Tuning a minibinder against cyclic pyranopterin monophosphate synthase

The site on this target, bacterial cyclic pyranopterin monophosphate synthase, posed two chemical problems at once. An exposed strand edge offered backbone groups for hydrogen bonding, while the helix beside it presented nonpolar side chains bordered by charged ones. A binder had to pair with the strand and cover the helix without cutting polar groups off from both water and partners.

The target had this sequence: MEKDDLTHFNDEKRAKMVDVTSKSETKRRAIASATIHMNEETLARIHAGKIAKGDVLAVAQVAGIMAAKKTSELIPMCHPIMTTKADISFEDDGKTALTITSEVVTVGKTGVEMEALTAVTIAALTIYDMCKAMDKGMRIEKTYLVEKTGGKSGTFKAEA

The starting minibinder, 75 residues long, had this one: GIIRMSFSLDLSGNEEAFLKSLYRDIKTWIDNGVSIELIRLLIRLLMRFFGVDPDDDDEVAEFYRRLAEVAREEQ

This is the structural model for those sequences.
């Protein structure tokens, strides 16, 4: 059995950053998802362009990309990462839910799952901020890692 | 779902690849009714993030010149 199974903790069970000195640079990819729930009127107004649907999604996209690049500034144990690609997409259910999906890619020594998660979280918060005058009851739910690939630990996929 | 919108930016450090991906995102913004004023603001935010000083008139002019070249090549 390994002596220490907790990579963010030392032998005294105190927090630490993961040591990546000996790790190789590989292509690493992560996909994350978040869902924001709103009332039907709010989603309809986003679609109708009365609050400029394109504006909301464009601002949320840029906010999510900025968040991915700033993740090490926000999550203290994360290493700075040179992101090589950041994608964000939006899909709704036609009624009350808008799903945000990010895909982040790097070539590096650590994965980008935190960058992908931070991207969808901040994109969702941006949508909340821009729409809150109409719907203060919006909820951000089901923020999770959908998939990661690369690195020595291999592929993870969330159960559907 | 009614919304199906995807955006992508190439962040590898290759300037041509970044500009091509940005041009495609700008087209998506325009197609979805994003105002020109907001598009300018979003580009300014991305400039600063990617090493172009949005307060330097010469860097901004060169950025838009390069973006216009990419737009012509992508048509």
């Amino acid at each position: 059995m390994e002596k220490d199974d907790l990579t963010h903790f030392n032998d005294e069970k105190r927090a630490k950053m993961v040591d990546v000195t000996s790790k190789s640079e590989t292509k690493r990819r992560a996909i994350a998802s978040a869902t924001i729930h709103m009332n039907e009127e709010t989603l309809a107004r986003i679609h109708a362009g009365k609050i400029a649907k394109g504006d909301v999604l464009a601002v949320a996209q840029v906010a999510g990309i900025m968040a991915a690049k700033k993740t090490s500034e926000l999550i203290p144990m994360c290493h700075p990462i040179m992101t090589t690609k950041a994608d964000i997409s939006f899909e709704d259910d036609g009624k009350t839910a808008l799903t945000i999906t990010s895909e982040v890619v790097t070539v590096g020594k650590t994965g980008v799952e935190m960058e992908a998660l931070t991207a969808v979280t901040i994109a969702a918060l941006t949508i909340y901020d821009m729409c809150k005058a109409m719907d203060k009851g919006m909820r951000i739910e089901k923020t999770y890692l959908v998939e990661k690939t690369g690195g020595k630990s291999g592929t993870f996929k969330a159960e559907a | 779902g009614i919304i199906r919108m995807s955006f992508s930016l190439d962040l590898s450090g290759n300037e041509e690849a970044f500009l091509k991906s940005l041009y495609r995102d700008i087209k998506t913004w325009i197609d979805n009714g994003v105002s020109i004023e907001l598009i300018r603001l979003l580009i300014r935010l991305l400039m600063r993030f990617f090493g172009v000083d949005p307060d330097d008139d010469d860097e901004v002019a060169e950025f838009y010149r390069r973006l216009a070249e990419v737009a012509r090549e992508e048509q």

All structures and binding outcomes here were computed, and none was checked by experiment.

In the starting model, the binder's strand and the following loop ran along the target's strand edge, with Met5, Phe7, Leu9 and Leu11 making backbone hydrogen bonds to the target's Phe90, Ile88, Ala86 and Thr84, respectively. The binder's second helix lay over the target's helix from Asp55 to Lys70. This design was the initial running best, on which mutations were made and against which they were judged.

Round 1 changed the binder's methionine 5 to arginine, phenylalanine 7 to glycine and leucine 38 to alanine. In this variant, the predicted bond with the target was far weaker than in the running best. The original side chains had rested on the target's Leu57, on Gln61, and on Asp55 and Val59, respectively, and the variant could not be placed reliably. Lost nonpolar surface and a more flexible strand were plausible causes, but the three effects could not be separated.

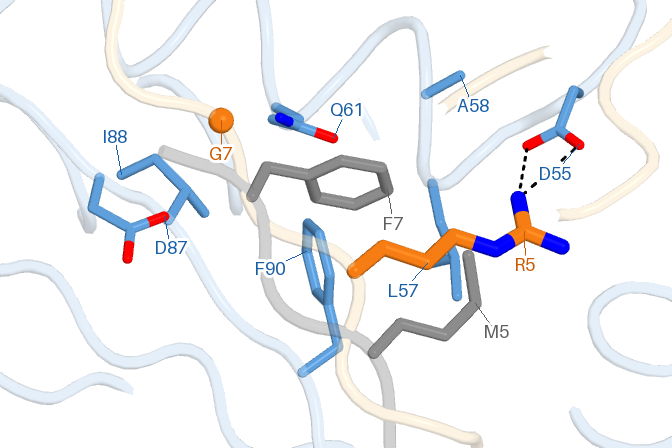
Methionine 5 to arginine and phenylalanine 7 to glycine, with old side chains in gray, new ones in orange, and target residues including Leu57, Gln61, Ile88 and Phe90 in blue. Only one of the repeated predictions is pictured each time, with dashes for its possible hydrogen bonds; some don't hold up in repeat predictions, and the text doesn't count them.

Round 2 changed phenylalanine 7 to leucine, which was predicted to leave the binder holding the target far less tightly. The ring had lain against the target's Gln61, and with leucine no trustworthy binding position emerged. Leucine is also nonpolar, so the position seemed to need the size or flat face of the ring.

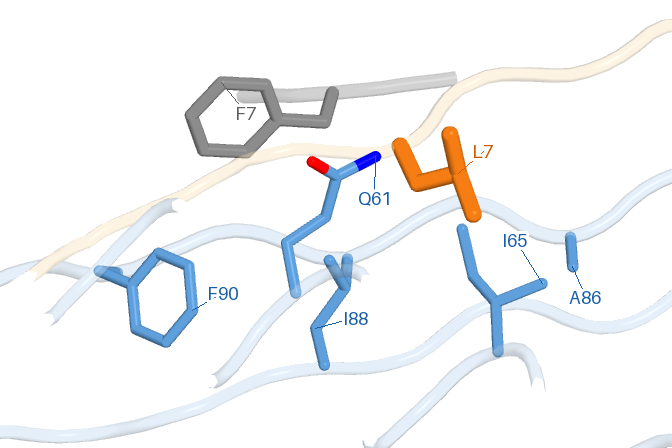
Phenylalanine 7 to leucine, overlaid on the earlier design's pose near the target's Gln61, Ile65 and Ile88.

Round 3 changed leucine 9 to asparagine, and predicted affinity went down. Asparagine kept leucine's contact with the target's Ile65 and its backbone pairing with Ala86, and it added hydrogen bonds to Gln61, Ala86 and Asp87. An amide must give up water to make such bonds, and here they may not have repaid that cost.

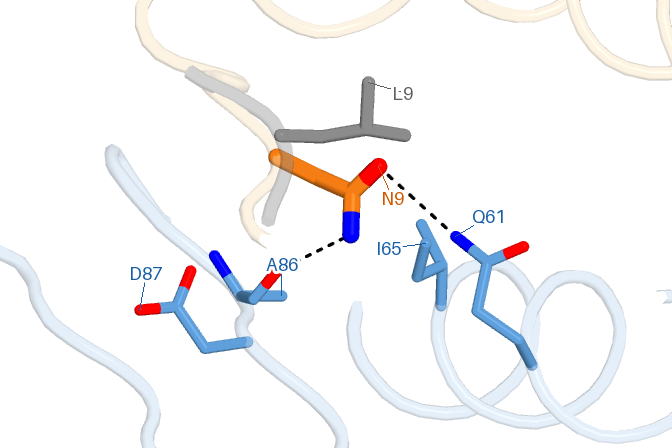
Leucine 9 to asparagine beside the target's Gln61, Ile65, Ala86 and Asp87.

Round 4 changed isoleucine 2 to arginine. The modelled bond with the target was about as strong as in the running best. This loop residue moved from the target's His47 to Asp92, apparently an even exchange at the edge of the site. The starting design remained the running best.

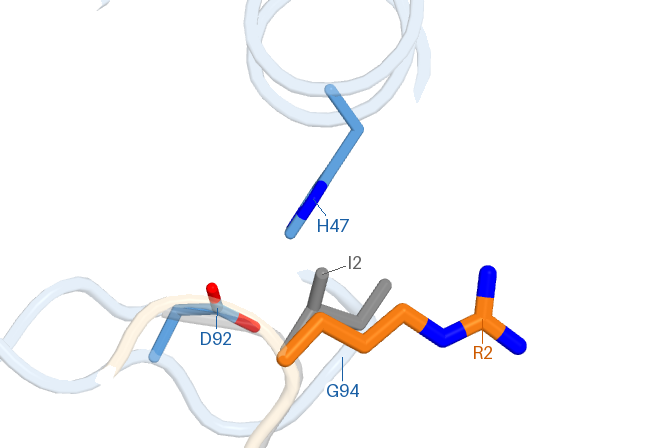
Isoleucine 2 to arginine near the target's His47, Asp92 and Gly94.

Round 5 combined isoleucine 2 to arginine with leucine 19 to glycine and valine 60 to alanine. Together they were predicted to leave the binder gripping the target more tightly. Arg2 only grazed the target's His47 and Asp92, and positions 19 and 60, in the binder's first and third helices, had no lasting target contact before or after.

Elsewhere, the binder's Met5 gained packing and a backbone hydrogen bond with the target's Gln61, and Leu11 reached Lys69. Meanwhile Leu9 left the target's Ile65, Val34 left Gly54, and Ser35 lost its hydrogen bond to Asp55. Since arginine alone had made little difference, one or both helix mutations probably contributed, perhaps by changing how the fold settled. All three were carried forward in the new running best.

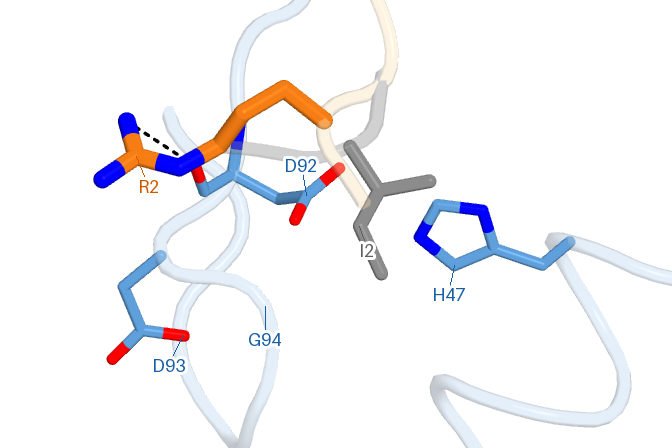
Isoleucine 2 to arginine with the target's His47, Asp92, Asp93 and Gly94.

Round 6 changed serine 6 to arginine, and predicted affinity stayed about the same. Serine had touched the target's Ser89. Arginine kept that contact and formed a salt bridge with Asp87, but it also approached the target's positively charged Lys85. Attraction and repulsion may have cancelled, and the mutation was not kept.

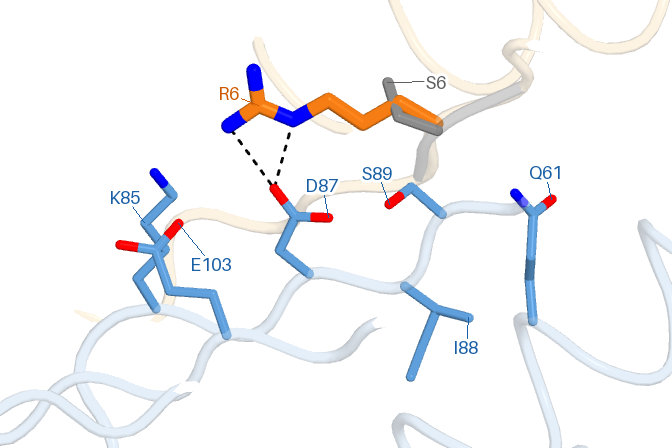
Serine 6 to arginine beside the target's Lys85, Asp87 and Ser89.

Round 7 repeated phenylalanine 7 to leucine, now on the updated design. The computed bond with the target was far weaker than in the running best. Here the ring had contacted both Gln61 and Ile65 of the target, and replacing it again left no dependable binding position. The same result in two backgrounds strengthened the case for the ring.

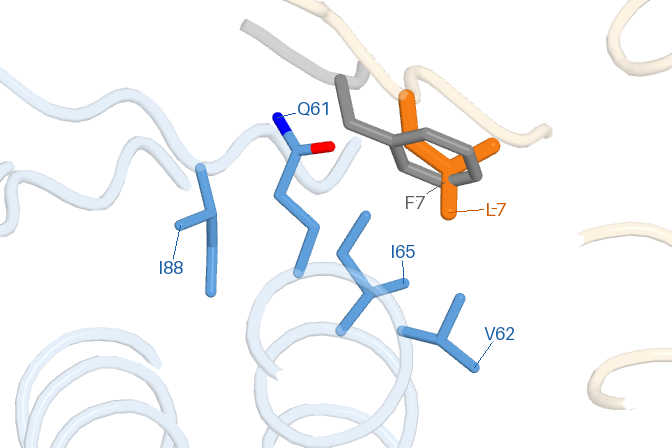
Phenylalanine 7 to leucine near the target's Gln61, Val62, Ile65 and Ile88.

Round 8 changed leucine 46 to valine in the second helix, which was expected to leave the binder attached far less tightly. Leucine had sat against the target's Val62, which the shorter valine scarcely reached. A new contact between the binder's Ser12 and the target's Thr84 did not compensate. Reach probably mattered, and side chains that branch next to the backbone also tend to suit helices less well.

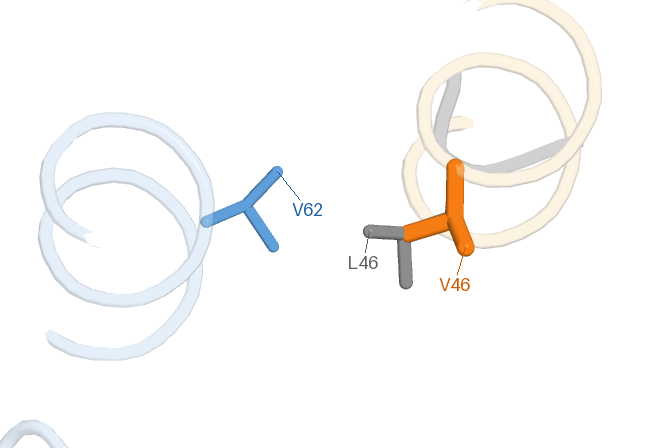
Leucine 46 to valine opposite the target's Val62.

Round 9 changed valine 34 to threonine, and predicted affinity fell steeply. This loop valine had covered the target's Asp55 and Ala58. Threonine stayed on Asp55 and hydrogen-bonded to the backbone of Gly54, but it left Ala58. The binder's Met5 and Phe7 also lost the target's Gln61 and Ile65, although some contacts formed along the strand edge. Swapping a methyl for a hydroxyl may have drawn the loop off a useful nonpolar patch.

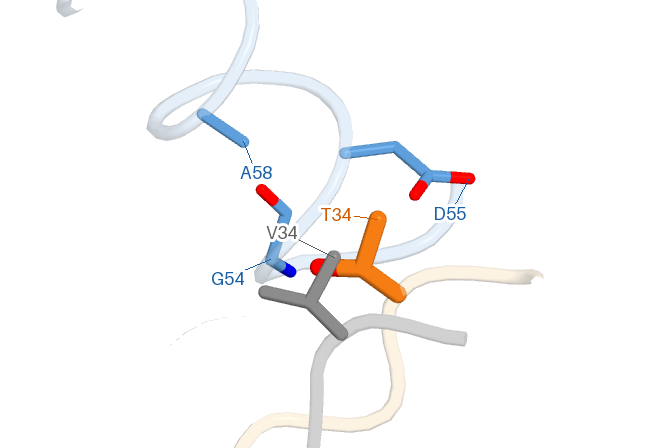
Valine 34 to threonine beside the target's Gly54, Asp55 and Ala58.

Round 10 changed serine 8 to tyrosine in the strand. In this variant, the predicted bond was weaker than in the running best. Tyrosine kept serine's contact with the target's Asp87 and added Lys85. The binder's Ser35 regained its hydrogen bond to Asp55, while Leu38 lost contact with the target's Gly54. These mixed changes did not clearly explain the decline.

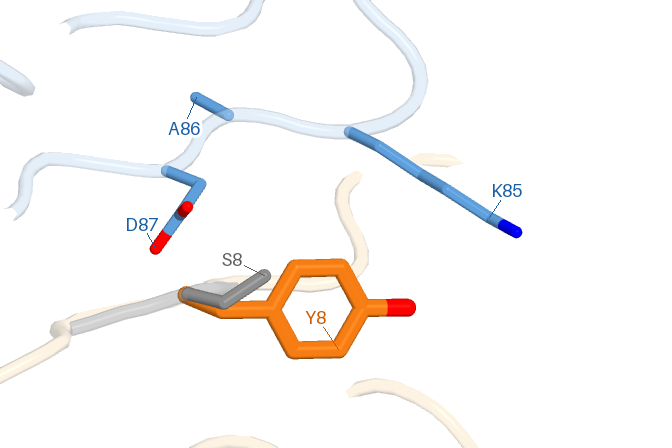
Serine 8 to tyrosine alongside the target's Lys85, Ala86 and Asp87.

Round 11 changed leucine 45 to glutamine, which by prediction left the binder holding on far less tightly. Leucine had reached from the second helix to the target's Val62 and Met66, and the variant gave no reliable complex. A polar amide was probably a poor partner for those greasy side chains.

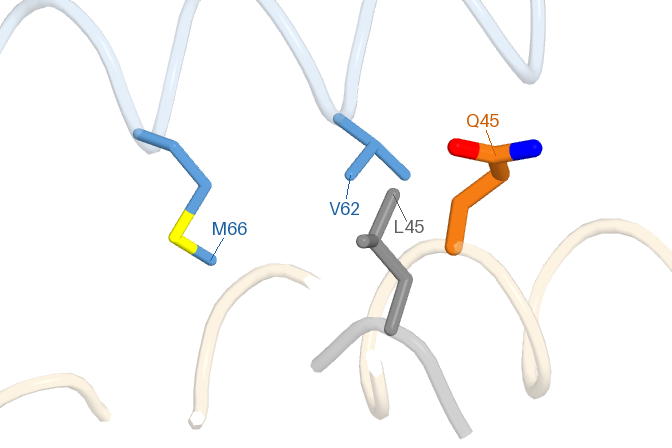
Leucine 45 to glutamine near the target's Val62 and Met66.

Round 12 changed isoleucine 3 to lysine, methionine 5 to alanine and leucine 11 to phenylalanine. Predicted affinity dropped sharply. Ile3 had nestled against the target's His47, Leu57 and Asp92, whereas lysine only brushed Phe90 and Glu91. Ala5 lost methionine's packing on Leu57 and Ala58 and its backbone pairing with Phe90. Phe11 extended its contacts to the target's Lys85 and Ala86, but any benefit seemed outweighed by the loosening at the other end of the strand.

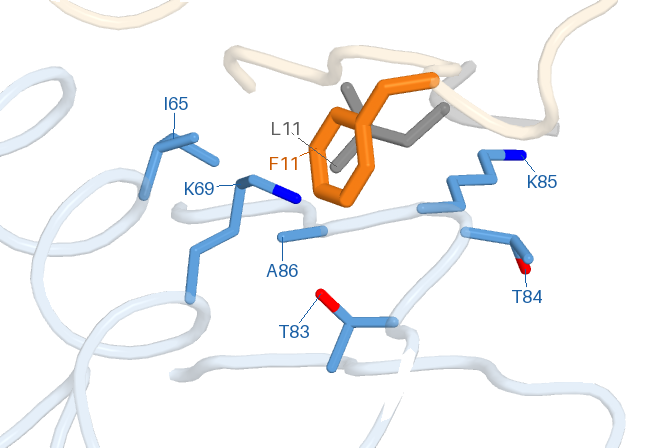
Leucine 11 to phenylalanine among the target's Lys69, Thr83, Thr84, Lys85 and Ala86.

Round 13 changed phenylalanine 49 to tyrosine in the second helix. The modelled bond with the target was weaker than in the running best. The ring still met the target's Met66 and Lys69 but no longer Lys70. The binder's Leu11 and Phe50 both lost Lys69 and Leu38 lost Gly54, although Ser35 regained Asp55. Making room for the hydroxyl may have displaced the ring and its neighbours.

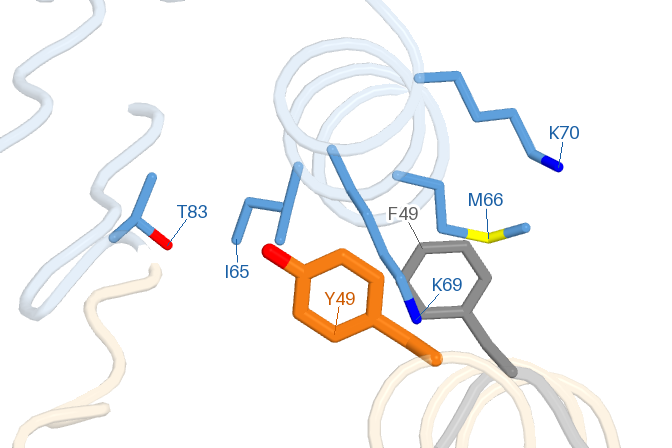
Phenylalanine 49 to tyrosine beside the target's Met66, Lys69 and Lys70.

Round 14 changed arginine 2 to lysine, serine 6 to tyrosine and phenylalanine 49 to leucine. These were predicted to leave the binder bound far less tightly. No convincing placement was found, so new contacts could not be read. Arg2 had hardly engaged the target and Ser6 had touched Ser89, while Phe49 had spanned Met66, Lys69 and Lys70. Losing that ring was a plausible cause, but it was not tested alone.

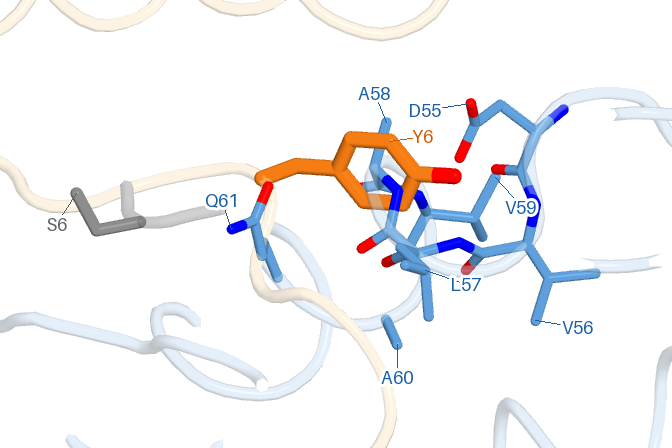
Serine 6 to tyrosine, overlaid on the earlier design's pose, with the target's Asp55 through Gln61.

Round 15 changed isoleucine 3 to glutamate, leucine 45 to isoleucine and leucine 46 to isoleucine. Predicted affinity went far down. Glu3 lost the contact with the target's Leu57 and the backbone hydrogen bond to Asp92, and it only skimmed an area where Glu91 and Asp92 could have repelled it. Ile45 kept the target's Met66 but lost Val62, while Ile46 still reached Val62. The added charge, the altered branching in the helix, or both could have been responsible.

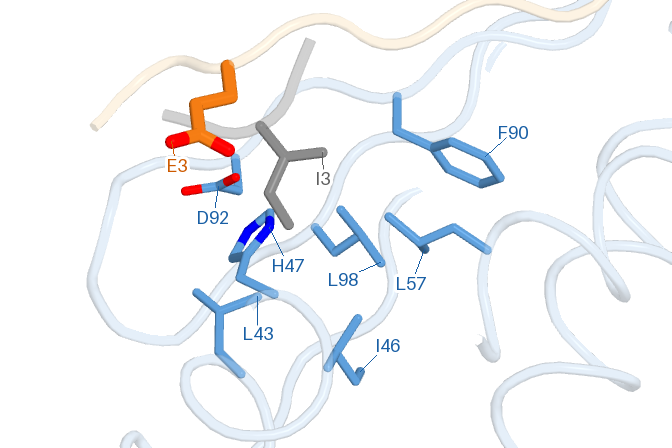
Isoleucine 3 to glutamate near the target's His47, Leu57, Phe90 and Asp92.

Round 16 changed arginine 2 to methionine, isoleucine 3 to valine and serine 8 to glutamine. The computed bond with the target was far weaker than in the running best. The binder shifted, and all three new residues made only glancing contacts. Val3 lacked isoleucine's hold on the target's His47, Leu57 and Asp92, and Gln8 sat loosely by Asp87. Shortening position 3 may have loosened an anchor, though the accompanying mutations left that uncertain.

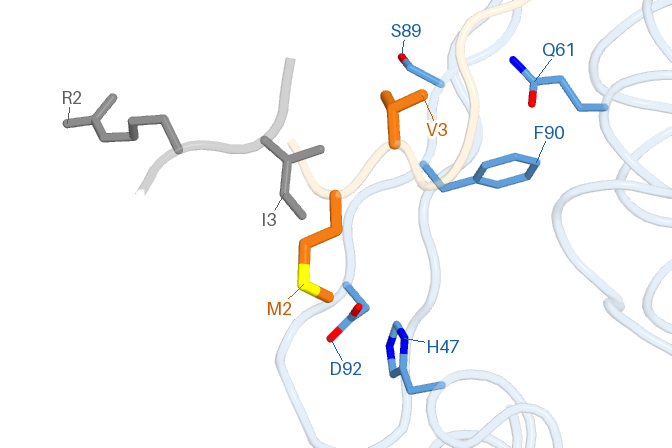
Isoleucine 3 to valine and arginine 2 to methionine, with the old binder overlaid on the new pose near the target's His47, Gln61, Phe90 and Asp92.

Round 17 changed threonine 28 to aspartate in the first helix, which was predicted to leave the binder binding more tightly. Neither residue made lasting contact with the target. The binder's Val34 regained the target's Gly54, and Ser35 recovered its hydrogen bond to Asp55. In exchange, Met5 lost its backbone hydrogen bond to Gln61, Leu11 left Lys69, and Leu38 left Gly54. The effect was presumably indirect, and the contacts did not settle its cause. The mutation was kept.

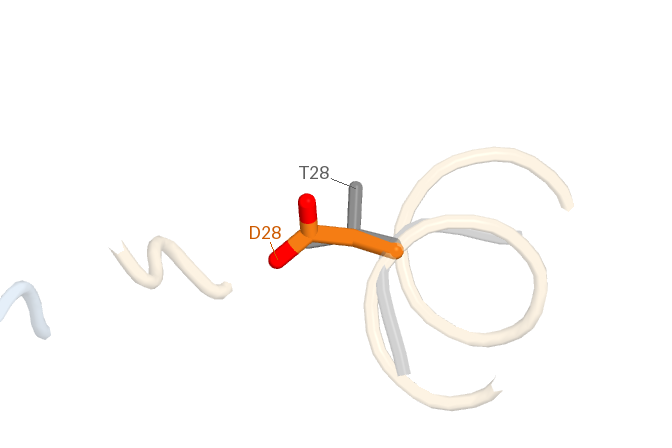
Threonine 28 to aspartate, with no target residue close enough to be drawn.

The design from round 17 was the best overall, with a confidently modelled interface and predicted binding far better than at the start. It carried isoleucine 2 to arginine, leucine 19 to glycine, threonine 28 to aspartate and valine 60 to alanine. Of these residues only Arg2 met the target in the final model, lying against Asp92 and Asp93 and hydrogen-bonding to the backbone of Asp92.

Its sequence was: GRIRMSFSLDLSGNEEAFGKSLYRDIKDWIDNGVSIELIRLLIRLLMRFFGVDPDDDDEAAEFYRRLAEVAREEQ

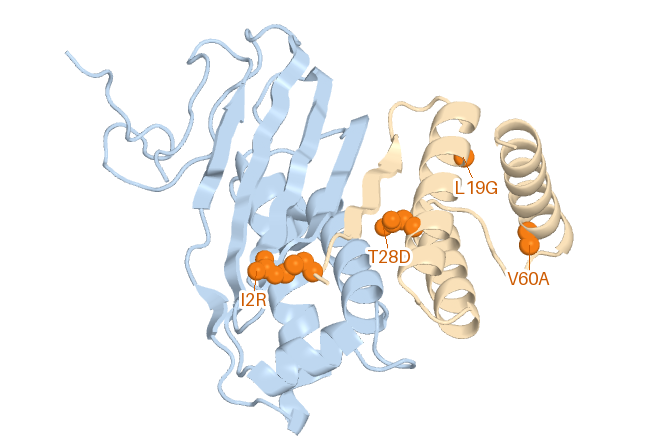
The whole final complex, with the target in pale blue, the binder in pale orange and the side chains that differ from the start as orange spheres.

For this target, the predictions favored a binder that paired its backbone with the strand edge from Thr84 to Phe90 and backed that pairing with nonpolar side chains. On the binder, that meant an aromatic ring at position 7, leucine over asparagine at 9 and, judging only from combined mutations, isoleucine at 3 and methionine at 5. Over the target's helix, they favored valine at binder position 34, phenylalanine at 49, and leucines at 45 and 46, even though Leu45 was not among the final model's contacts. The binder's Trp29 and Leu42 also covered the target's Ala58 and Val62 but were never varied.

The predictions argued against shortening those nonpolar side chains or making them polar, even when new hydrogen bonds appeared. They tolerated arginine at binder positions 2 and 6, near the target's acidic residues, but disfavored tyrosine at 8. The predicted gains came in rounds that left the nonpolar interface residues in place and included mutations in the helices away from the contact surface.